# A nanobody against a Penicillium azaphilone cluster protein

The target was the azaphilone pigments biosynthesis cluster protein L N-terminal domain-containing protein from Penicillium, possibly a single domain of it.

Target sequence: MADPLSIAARVAGLLSLGIQVTQSLTEFYSSVKDQATDVFNIVRNLEDLLSIFRTLHVAIQERRSRPGEQELHQTVNTAVQNCKTIIKELQDECLKFQKGQTTGF

Starting nanobody, numbered sequentially along the chain: QVKLEESGGGLVQAGRSLRLSCAASEHSFSIYKMGWFRQAPGKERESVAVIRSFSGRTSYADSVKGRFTISRDNAKKTLYLQMNSLKPEDTAVYYCAALDYFAARWNSWGQGTQVTVSS

Predicted starting complex, target first:
């Protein structure tokens, strides 16, 4: 169920999503006339998380599966899904702000 | 793979300054973690300075802190290293490098540019 290839693909998907969201926030921060310290701090924290996701991605790809690791694989899969949900919610909020700015209200 | 090309090396007197440039050919330059490395004859390649893609946070080797400054211009797809107060021990081939967020290690390198600091 939660085999190493499946987990590697899920971590890669999370990393890709995280990169996209961080890039969007960076562009938003660059376009705002008043520099928002909170947005800049979010970008910094996301960049740190991207480093963690990369390290996890590499480690999973290099690791041999061992007997008795199913609980570990499930734990990692659950954490990845939780992070993806949170980052996707952040992406959705960024899109709402961008749409509000383009409508002029 | 990002194609990288360094320039700006040369012979310079100790105490003077030099600026290295690294031109990148990749459209996605802005997402790469970038760095400068150097290798003196008979020594292993060492990290000199690193700059993160999004926040622009930097880190430096202790031996160059306060003297060297890394910066990047995403519009020009160019990485810079401003080297001030140069010392003879800074003599090395300097390499530009990029790290893809999917790679295990620095996976794109330039051919290098020689910096020679005379006393």
């Amino acid at each position: 169920m939660a085999d190493p290839l499946s987990i590697a693909a899920r971590v890669a998907g999370l990393l890709s999503l995280g990169i996209q969201v961080t890039q969007s926030l960076t562009e938003f921060y660059s376009s705002v006339k008043d520099q928002a310290t909170d947005v800049f701090n979010i970008v910094r924290n996301l960049e740190d998380l991207l480093s963690i996701f990369r390290t996890l991605h590499v480690a999973i790809q290099e690791r041999r599966s061992r007997p008795g690791e199913q609980e570990l694989h499930q734990t990692v899969n659950t954490a990845v899904q939780n992070c993806k949900t949170i980052i996707k919610e952040l992406q959705d909020e960024c899109l709402k702000f961008q749409k509000g700015q383009t409508t002029g209200f | 793979q990002v194609k990288l090309e360094e320039s700006g090396g040369g012979l310079v007197q100790a105490g003077r300054s030099l600026r290295l440039s690294c031109a990148a050919s990749e459209h996605s330059f802005s997402i790469y973690k970038m760095g400068w490395f150097r290798q003196a004859p008979g020594k292993e390649r060492e990290s000199v300075a690193v700059i993160r893609s999004f926040s622009g946070r930097t880190s430096y080797a202790d031996s160059v802190k306060g003297r060297f400054t890394i910066s990047r211009d995403n519009a020009k797809k160019t990485l810079y290293l401003q080297m001030n107060s140069l010392k003879p021990e800074d003599t090395a081939v300097y390499y530009c490098a990029a790290l893809d967020y999917f790679a295990a290690r620095w996976n794109s390198w330039g051919q290098g540019t020689q910096v020679t600091v005379s006393s």

All structures and changes in binding described here were computed, not measured.

## CDR1 and CDR3 against the target's helices

The first variant put threonine in place of the nanobody's Ile31, in CDR1, and tyrosine in place of Leu99, in CDR3. Ile31 had only grazed the target's Ile19 and Gln23, and Leu99 its Arg54. The predicted effect was strongly negative, and the starting sequence remained the working design. No reliable complex emerged. Such light contacts hardly explained this, though either residue may have supported its own loop.

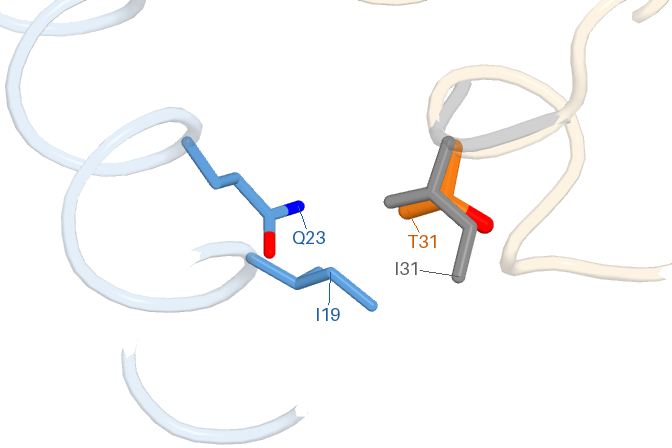
Threonine in place of Ile31 near Ile19 and Gln23, with the old side chain gray, the new one orange and target residues blue. In every panel, a dashed line is a polar contact in that particular model; a bond that most other predictions lack is treated as absent in the text.

Next came tyrosine in place of Phe102 and glycine in place of Ala104, both in CDR3. Phe102 had lain against the target's Ala12, Leu15, Ser16 and His57, and Ala104 against Val58. This variant ranked higher and became the working design. Tyr102 kept most of that packing, reached Ile19 and hydrogen-bonded to the Ser16 backbone, while Gly104 just brushed Arg54 and Val58. Elsewhere the nanobody's Phe29 met Gln23 and its Tyr32 hydrogen-bonded to Ser51, although its Ser53 lost a backbone bond to Glu47 and its Phe54 left Leu50. The added hydroxyl may have helped, as may the glycine's flexibility, but their shares could not be separated.

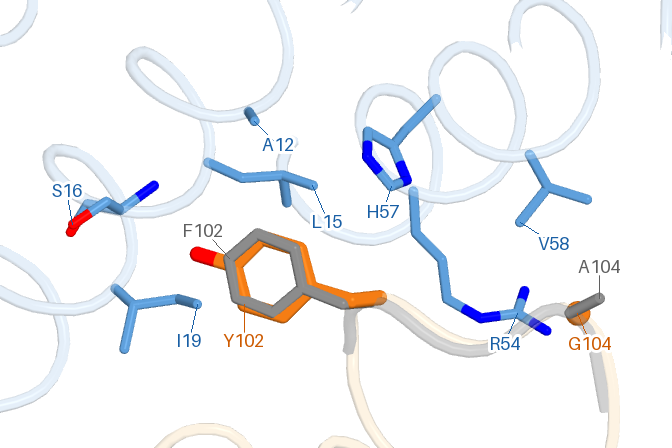
Tyrosine in place of Phe102 and glycine in place of Ala104, with the target's Leu15, Ser16, Ile19, His57 and Val58.

Valine in place of the new Tyr102 was then paired with threonine in place of Ser30, a CDR1 residue at the fringe of the target's Ile19. The variant ranked far lower, with no dependable binding mode. Valine probably could not span the patch from Ala12 to His57 as the ring had, though the threonine may also have contributed.

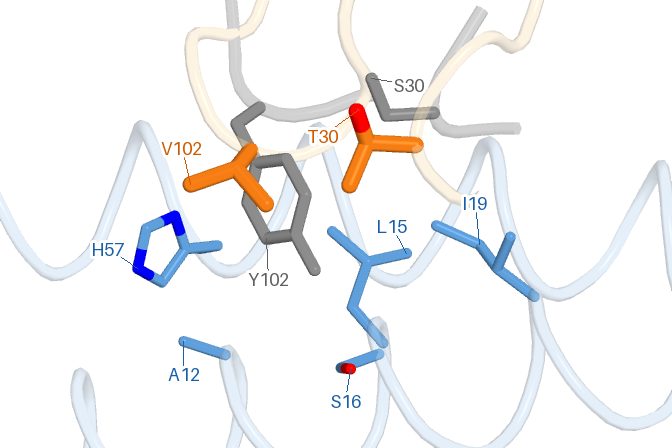
Valine in place of Tyr102 and threonine in place of Ser30, with the target's Ala12, Leu15, Ser16, Ile19 and His57.

Another variant had alanine in place of Tyr102 and proline in place of Ala103, whose backbone had hydrogen-bonded to the target's Arg54. The predicted effect was large and negative, and the nanobody's placement became uncertain. Alanine removed the ring and proline restricted the backbone, and either could have unseated CDR3.

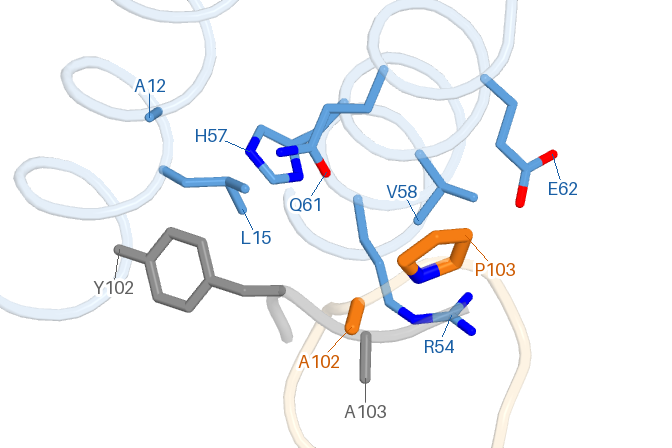
Alanine in place of Tyr102 and proline in place of Ala103, with the target's Ala12, Leu15, Arg54 and His57.

## CDR2 at Glu47 and Asp48, and the neighbouring CDR3

In CDR2, lysine was tried in place of Arg52, which had rested on the target's Glu47 and formed salt bridges with it and with Asp48. The ranking was essentially unchanged, and the working design kept its arginine. Lys52 still lay against Glu47 and paired with Asp48, although the Glu47 salt bridge was gone. A long, positively charged side chain seemed to be enough for this acidic patch.

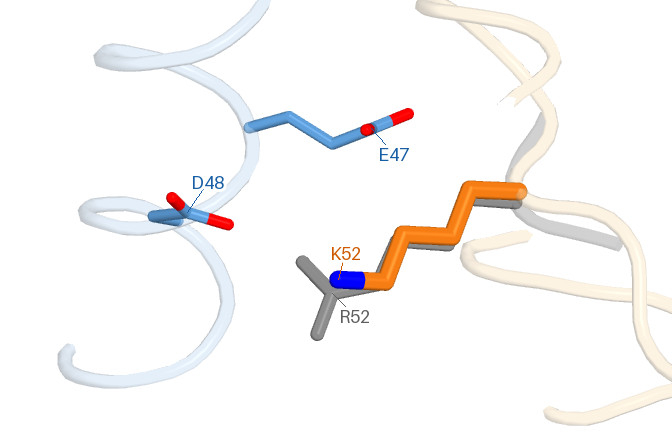
Lysine in place of Arg52, with the target's Glu47 and Asp48.

The following variant combined glutamate in place of Phe54 with glycine in place of Tyr101. Phe54 had covered the target's Thr22, Gln23 and Glu47, bonding to the last through its backbone, and Tyr101 had sat against Leu15, Ile19 and Leu50. It ranked much lower and gave no convincing complex. Both rings were lost and a negative charge was introduced near Glu47, so several causes were plausible.

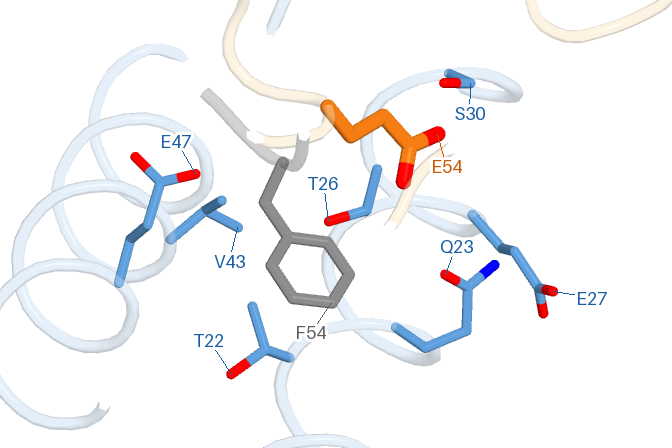
Glutamate in place of Phe54, with the target's Thr22, Gln23, Thr26 and Glu47.

Asparagine in place of Asp100 altered a CDR3 residue that had made only glancing contact with the target's Arg54. The predicted effect was sharply negative, leaving no trustworthy pose. The contacts did not account for this. Since the two side chains are nearly the same shape, the charge may have mattered, either in holding the loop or in attracting Arg54 from a distance.

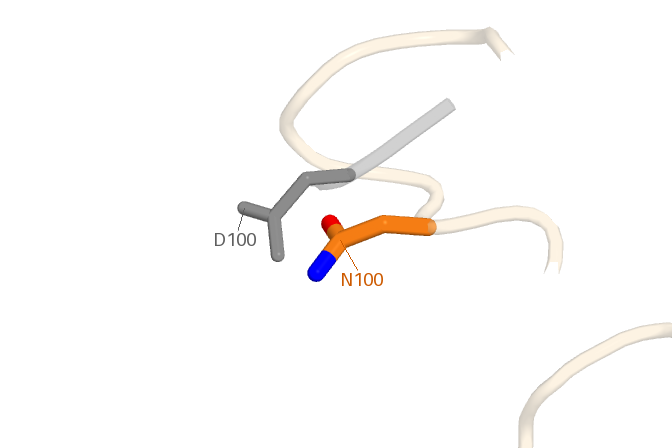
Asparagine in place of Asp100, with no target residue near enough to be drawn.

Back in CDR2, serine went in place of Arg57. That arginine had formed salt bridges with the target's Glu47 and Asp48 while lying against the like-charged Arg44. With serine the design ranked far lower and could not be placed reliably. The salt bridges had apparently outweighed any repulsion from Arg44, and a short, neutral side chain could not supply them.

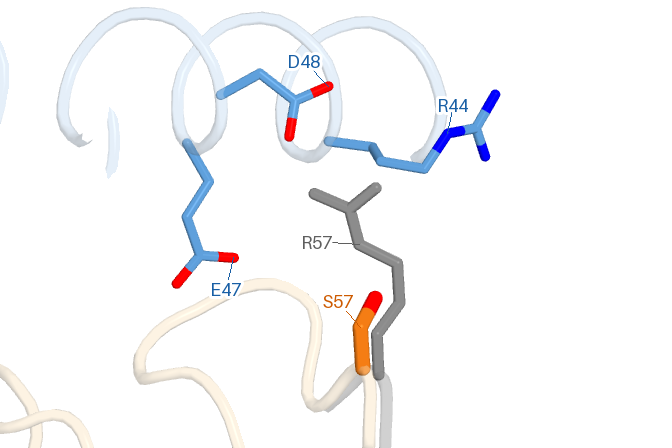
Serine in place of Arg57, with the target's Arg44, Glu47 and Asp48.

Glutamate in place of Asp100, near the target's Arg54, came together with histidine in place of Tyr101, on the patch formed by Leu15, Ile19 and Leu50. The predicted effect was heavily negative, and no well-defined complex formed. Histidine's smaller, more polar ring may have suited that hydrophobic surface poorly, or the longer acid may have disturbed the loop.

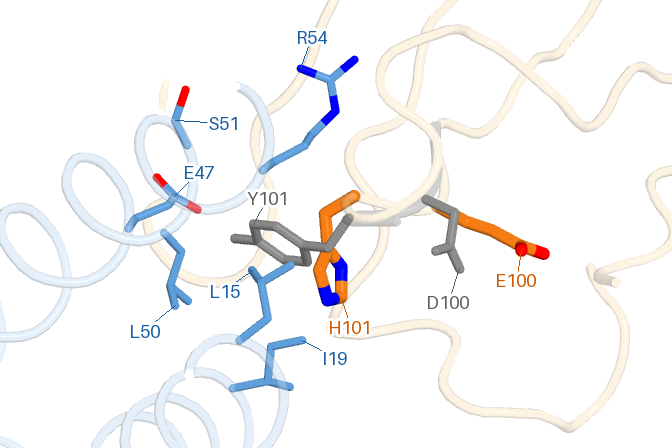
Histidine in place of Tyr101 and glutamate in place of Asp100, with the target's Leu15, Ile19, Leu50 and Arg54.

Aspartate in place of Tyr101 changed that same hydrophobic contact on its own. This variant ranked far below the working design, without a credible pose. Burying a carboxylate against leucine and isoleucine is costly, and the short side chain would also have left much of the patch uncovered.

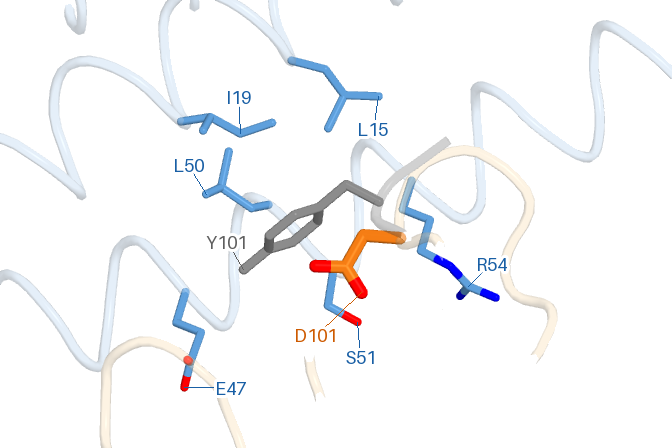
Aspartate in place of Tyr101, with the target's Leu15, Ile19 and Leu50.

Tyrosine was then put in place of Arg52, a salt-bridge partner of the target's Glu47 and Asp48. A large negative effect was predicted, and the binding mode was left unresolved. Since lysine had been tolerated here, the likely cause was the missing positive charge, perhaps compounded by a rigid ring.

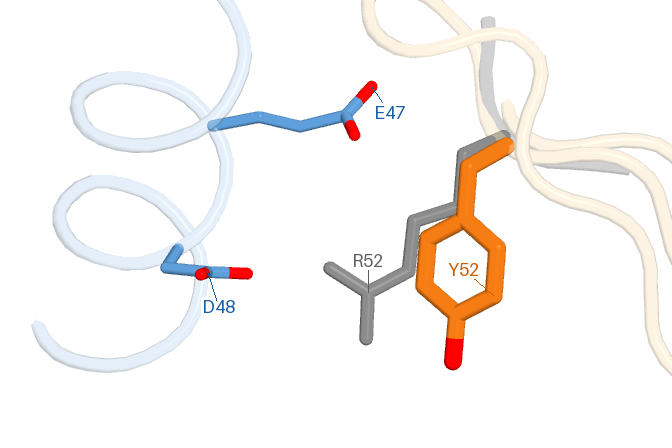
Tyrosine in place of Arg52, with the target's Glu47 and Asp48.

Glutamine in place of Arg57, which had paired with the same acids, was combined with tryptophan in place of Asp100, on the edge of the target's Arg54. The pair ranked much lower and yielded no reliable structure for the complex. Each replacement removed a charge at a position already shown to be sensitive, so either might have sufficed.

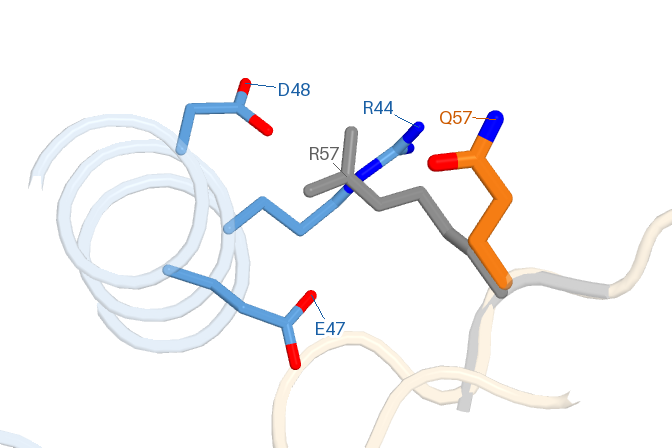
Glutamine in place of Arg57, with the target's Arg44, Glu47 and Asp48.

## CDR3 at Leu15, Ile19 and Leu50

Leucine in place of Tyr101 offered the target's Leu15, Ile19 and Leu50 an aliphatic partner instead of an aromatic one. Its predicted effect was strongly negative, with no settled pose. Hydrophobicity alone appeared insufficient, and the site probably needed tyrosine's reach, flat shape or hydroxyl.

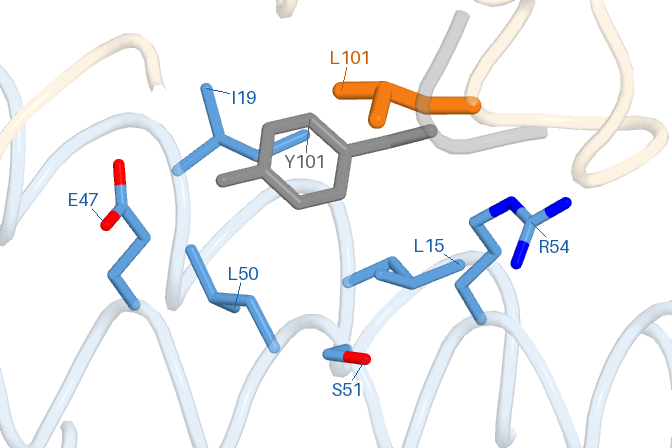
Leucine in place of Tyr101, with the target's Leu15, Ile19 and Leu50.

Asparagine in place of Tyr101 brought a small, neutral amide to the same surface. It ranked far lower, and the nanobody again lacked a dependable position. Taken with aspartate and leucine, this suggested that the loss of the tyrosine itself mattered more than the charge or polarity of its substitute.

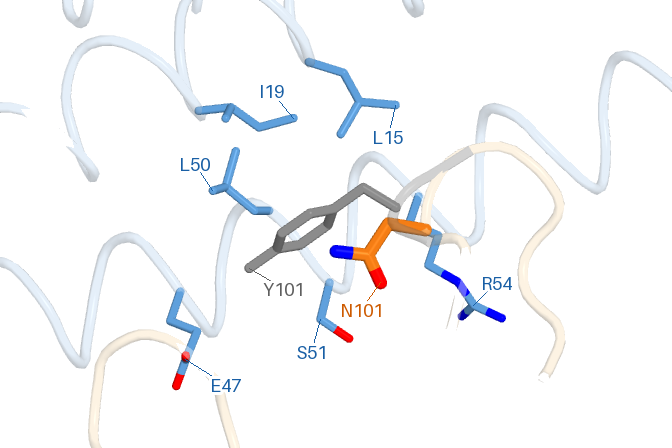
Asparagine in place of Tyr101, with the target's Leu15, Ile19 and Leu50.

Phenylalanine in place of Tyr101 was accompanied by threonine in place of Gly104, which had skimmed the target's Arg54 and Val58. The predicted effect was large and negative, and no convincing complex was obtained. Phenylalanine kept the ring, so the missing hydroxyl may have mattered, although Tyr101 had shown no hydrogen bond to the target. Equally, a branched side chain at 104 may have crowded or stiffened the loop.

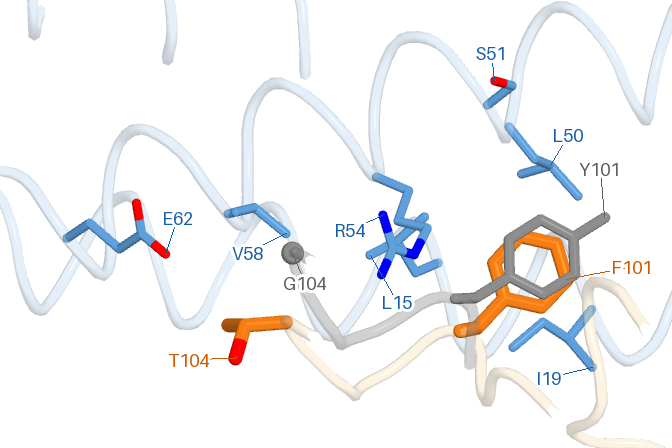
Phenylalanine in place of Tyr101 and threonine in place of Gly104, with the target's Leu15, Ile19, Leu50, Arg54 and Val58.

## The rim at Gln23, Ser51 and Arg54

In CDR1, proline went in place of Phe29, which had leaned on the target's Gln23. The variant ranked higher, and it took over as the working design. Pro29 leaned on Gln23 too, so the contacts gave no explanation. Proline may have steadied the loop in a useful conformation.

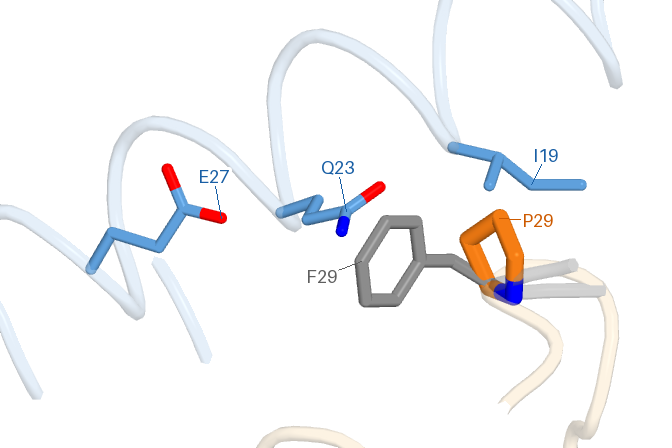
Proline in place of Phe29, with the target's Ile19, Gln23 and Glu27.

Arginine was next tried in place of Leu99, which by now lay directly against the target's Arg54. The predicted effect was strongly negative, and leucine stayed. Arg99 brought its positive charge close to Arg54, while the nanobody's Tyr102 came away from His57 and its Ala103 lost the backbone bond to Arg54. Repulsion was the likely cause, though added bulk could also have counted, since tyrosine here had been part of the low-ranking first variant.

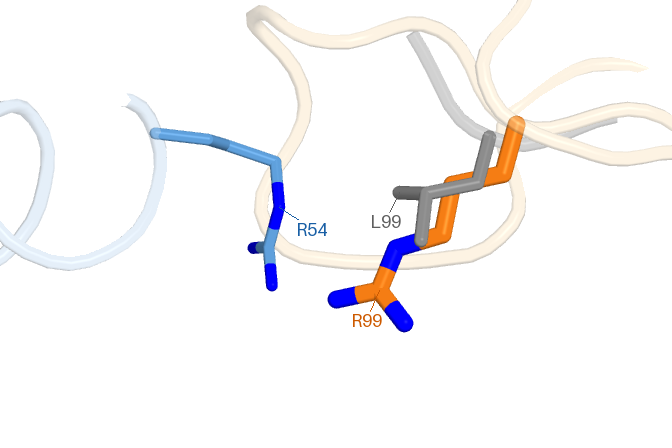
Arginine in place of Leu99, with the target's Arg54.

Glutamate in place of Tyr32 changed a CDR1 residue that had hydrogen-bonded to the target's Ser51 and rested against both Ser51 and Arg54. Here the predicted effect was positive, and the replacement was carried forward. Glu32 kept the Ser51 interactions and formed a salt bridge with Arg54. The nanobody's Tyr102 settled against Ser16, and its Lys33 came near the like-charged Arg54. The Tyr102 contact with His57 and the Ala103 bond to Arg54 were lost, just as with Arg99, so neither seemed essential. The new charge pair probably outweighed those costs.

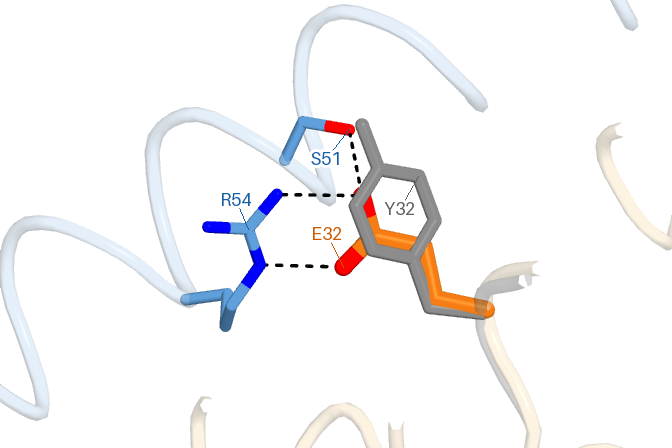
Glutamate in place of Tyr32, with the target's Ser51 and Arg54.

## What the target wants from a binder

The best design carried proline in place of Phe29, glutamate in place of Tyr32, tyrosine in place of Phe102 and glycine in place of Ala104. It ranked far higher than the start, and its interface was modelled with confidence.

Final sequence: QVKLEESGGGLVQAGRSLRLSCAASEHSPSIEKMGWFRQAPGKERESVAVIRSFSGRTSYADSVKGRFTISRDNAKKTLYLQMNSLKPEDTAVYYCAALDYYAGRWNSWGQGTQVTVSS

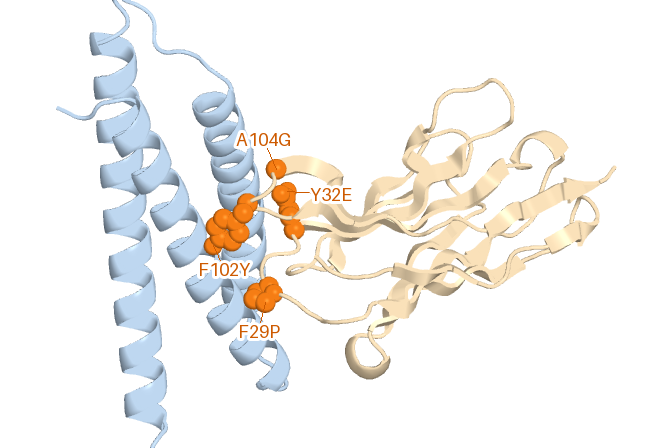
The whole final complex, with the target pale blue, the nanobody pale orange and the side chains that differ from the start as orange spheres.

The predictions favored matching each part of this helical surface with its own chemistry. The target's acidic Glu47 and Asp48 called for long positive side chains in CDR2: arginine or lysine at 52 and arginine at 57. The nanobody's Phe54 and Ser55 also hydrogen-bonded to Glu47, with the ring covering Thr22 and Gln23, though neither was tested alone. The largely hydrophobic patch around Leu15, Ile19 and Leu50 was best served by tyrosines at 101 and 102, with the strongest evidence at 101. The target's Arg54 suited an acid at 32 that could also bond to Ser51, with leucine alongside at 99. Proline at 29 was favored, and glycine at 104 only as part of a pair.

The predictions argued against neutralizing positions 52 or 57, shrinking either CDR3 tyrosine, or putting a positive charge at 99 beside Arg54. They also favored keeping Asp100, whose sensitivity showed that a residue with little contact to the target was not necessarily free to change.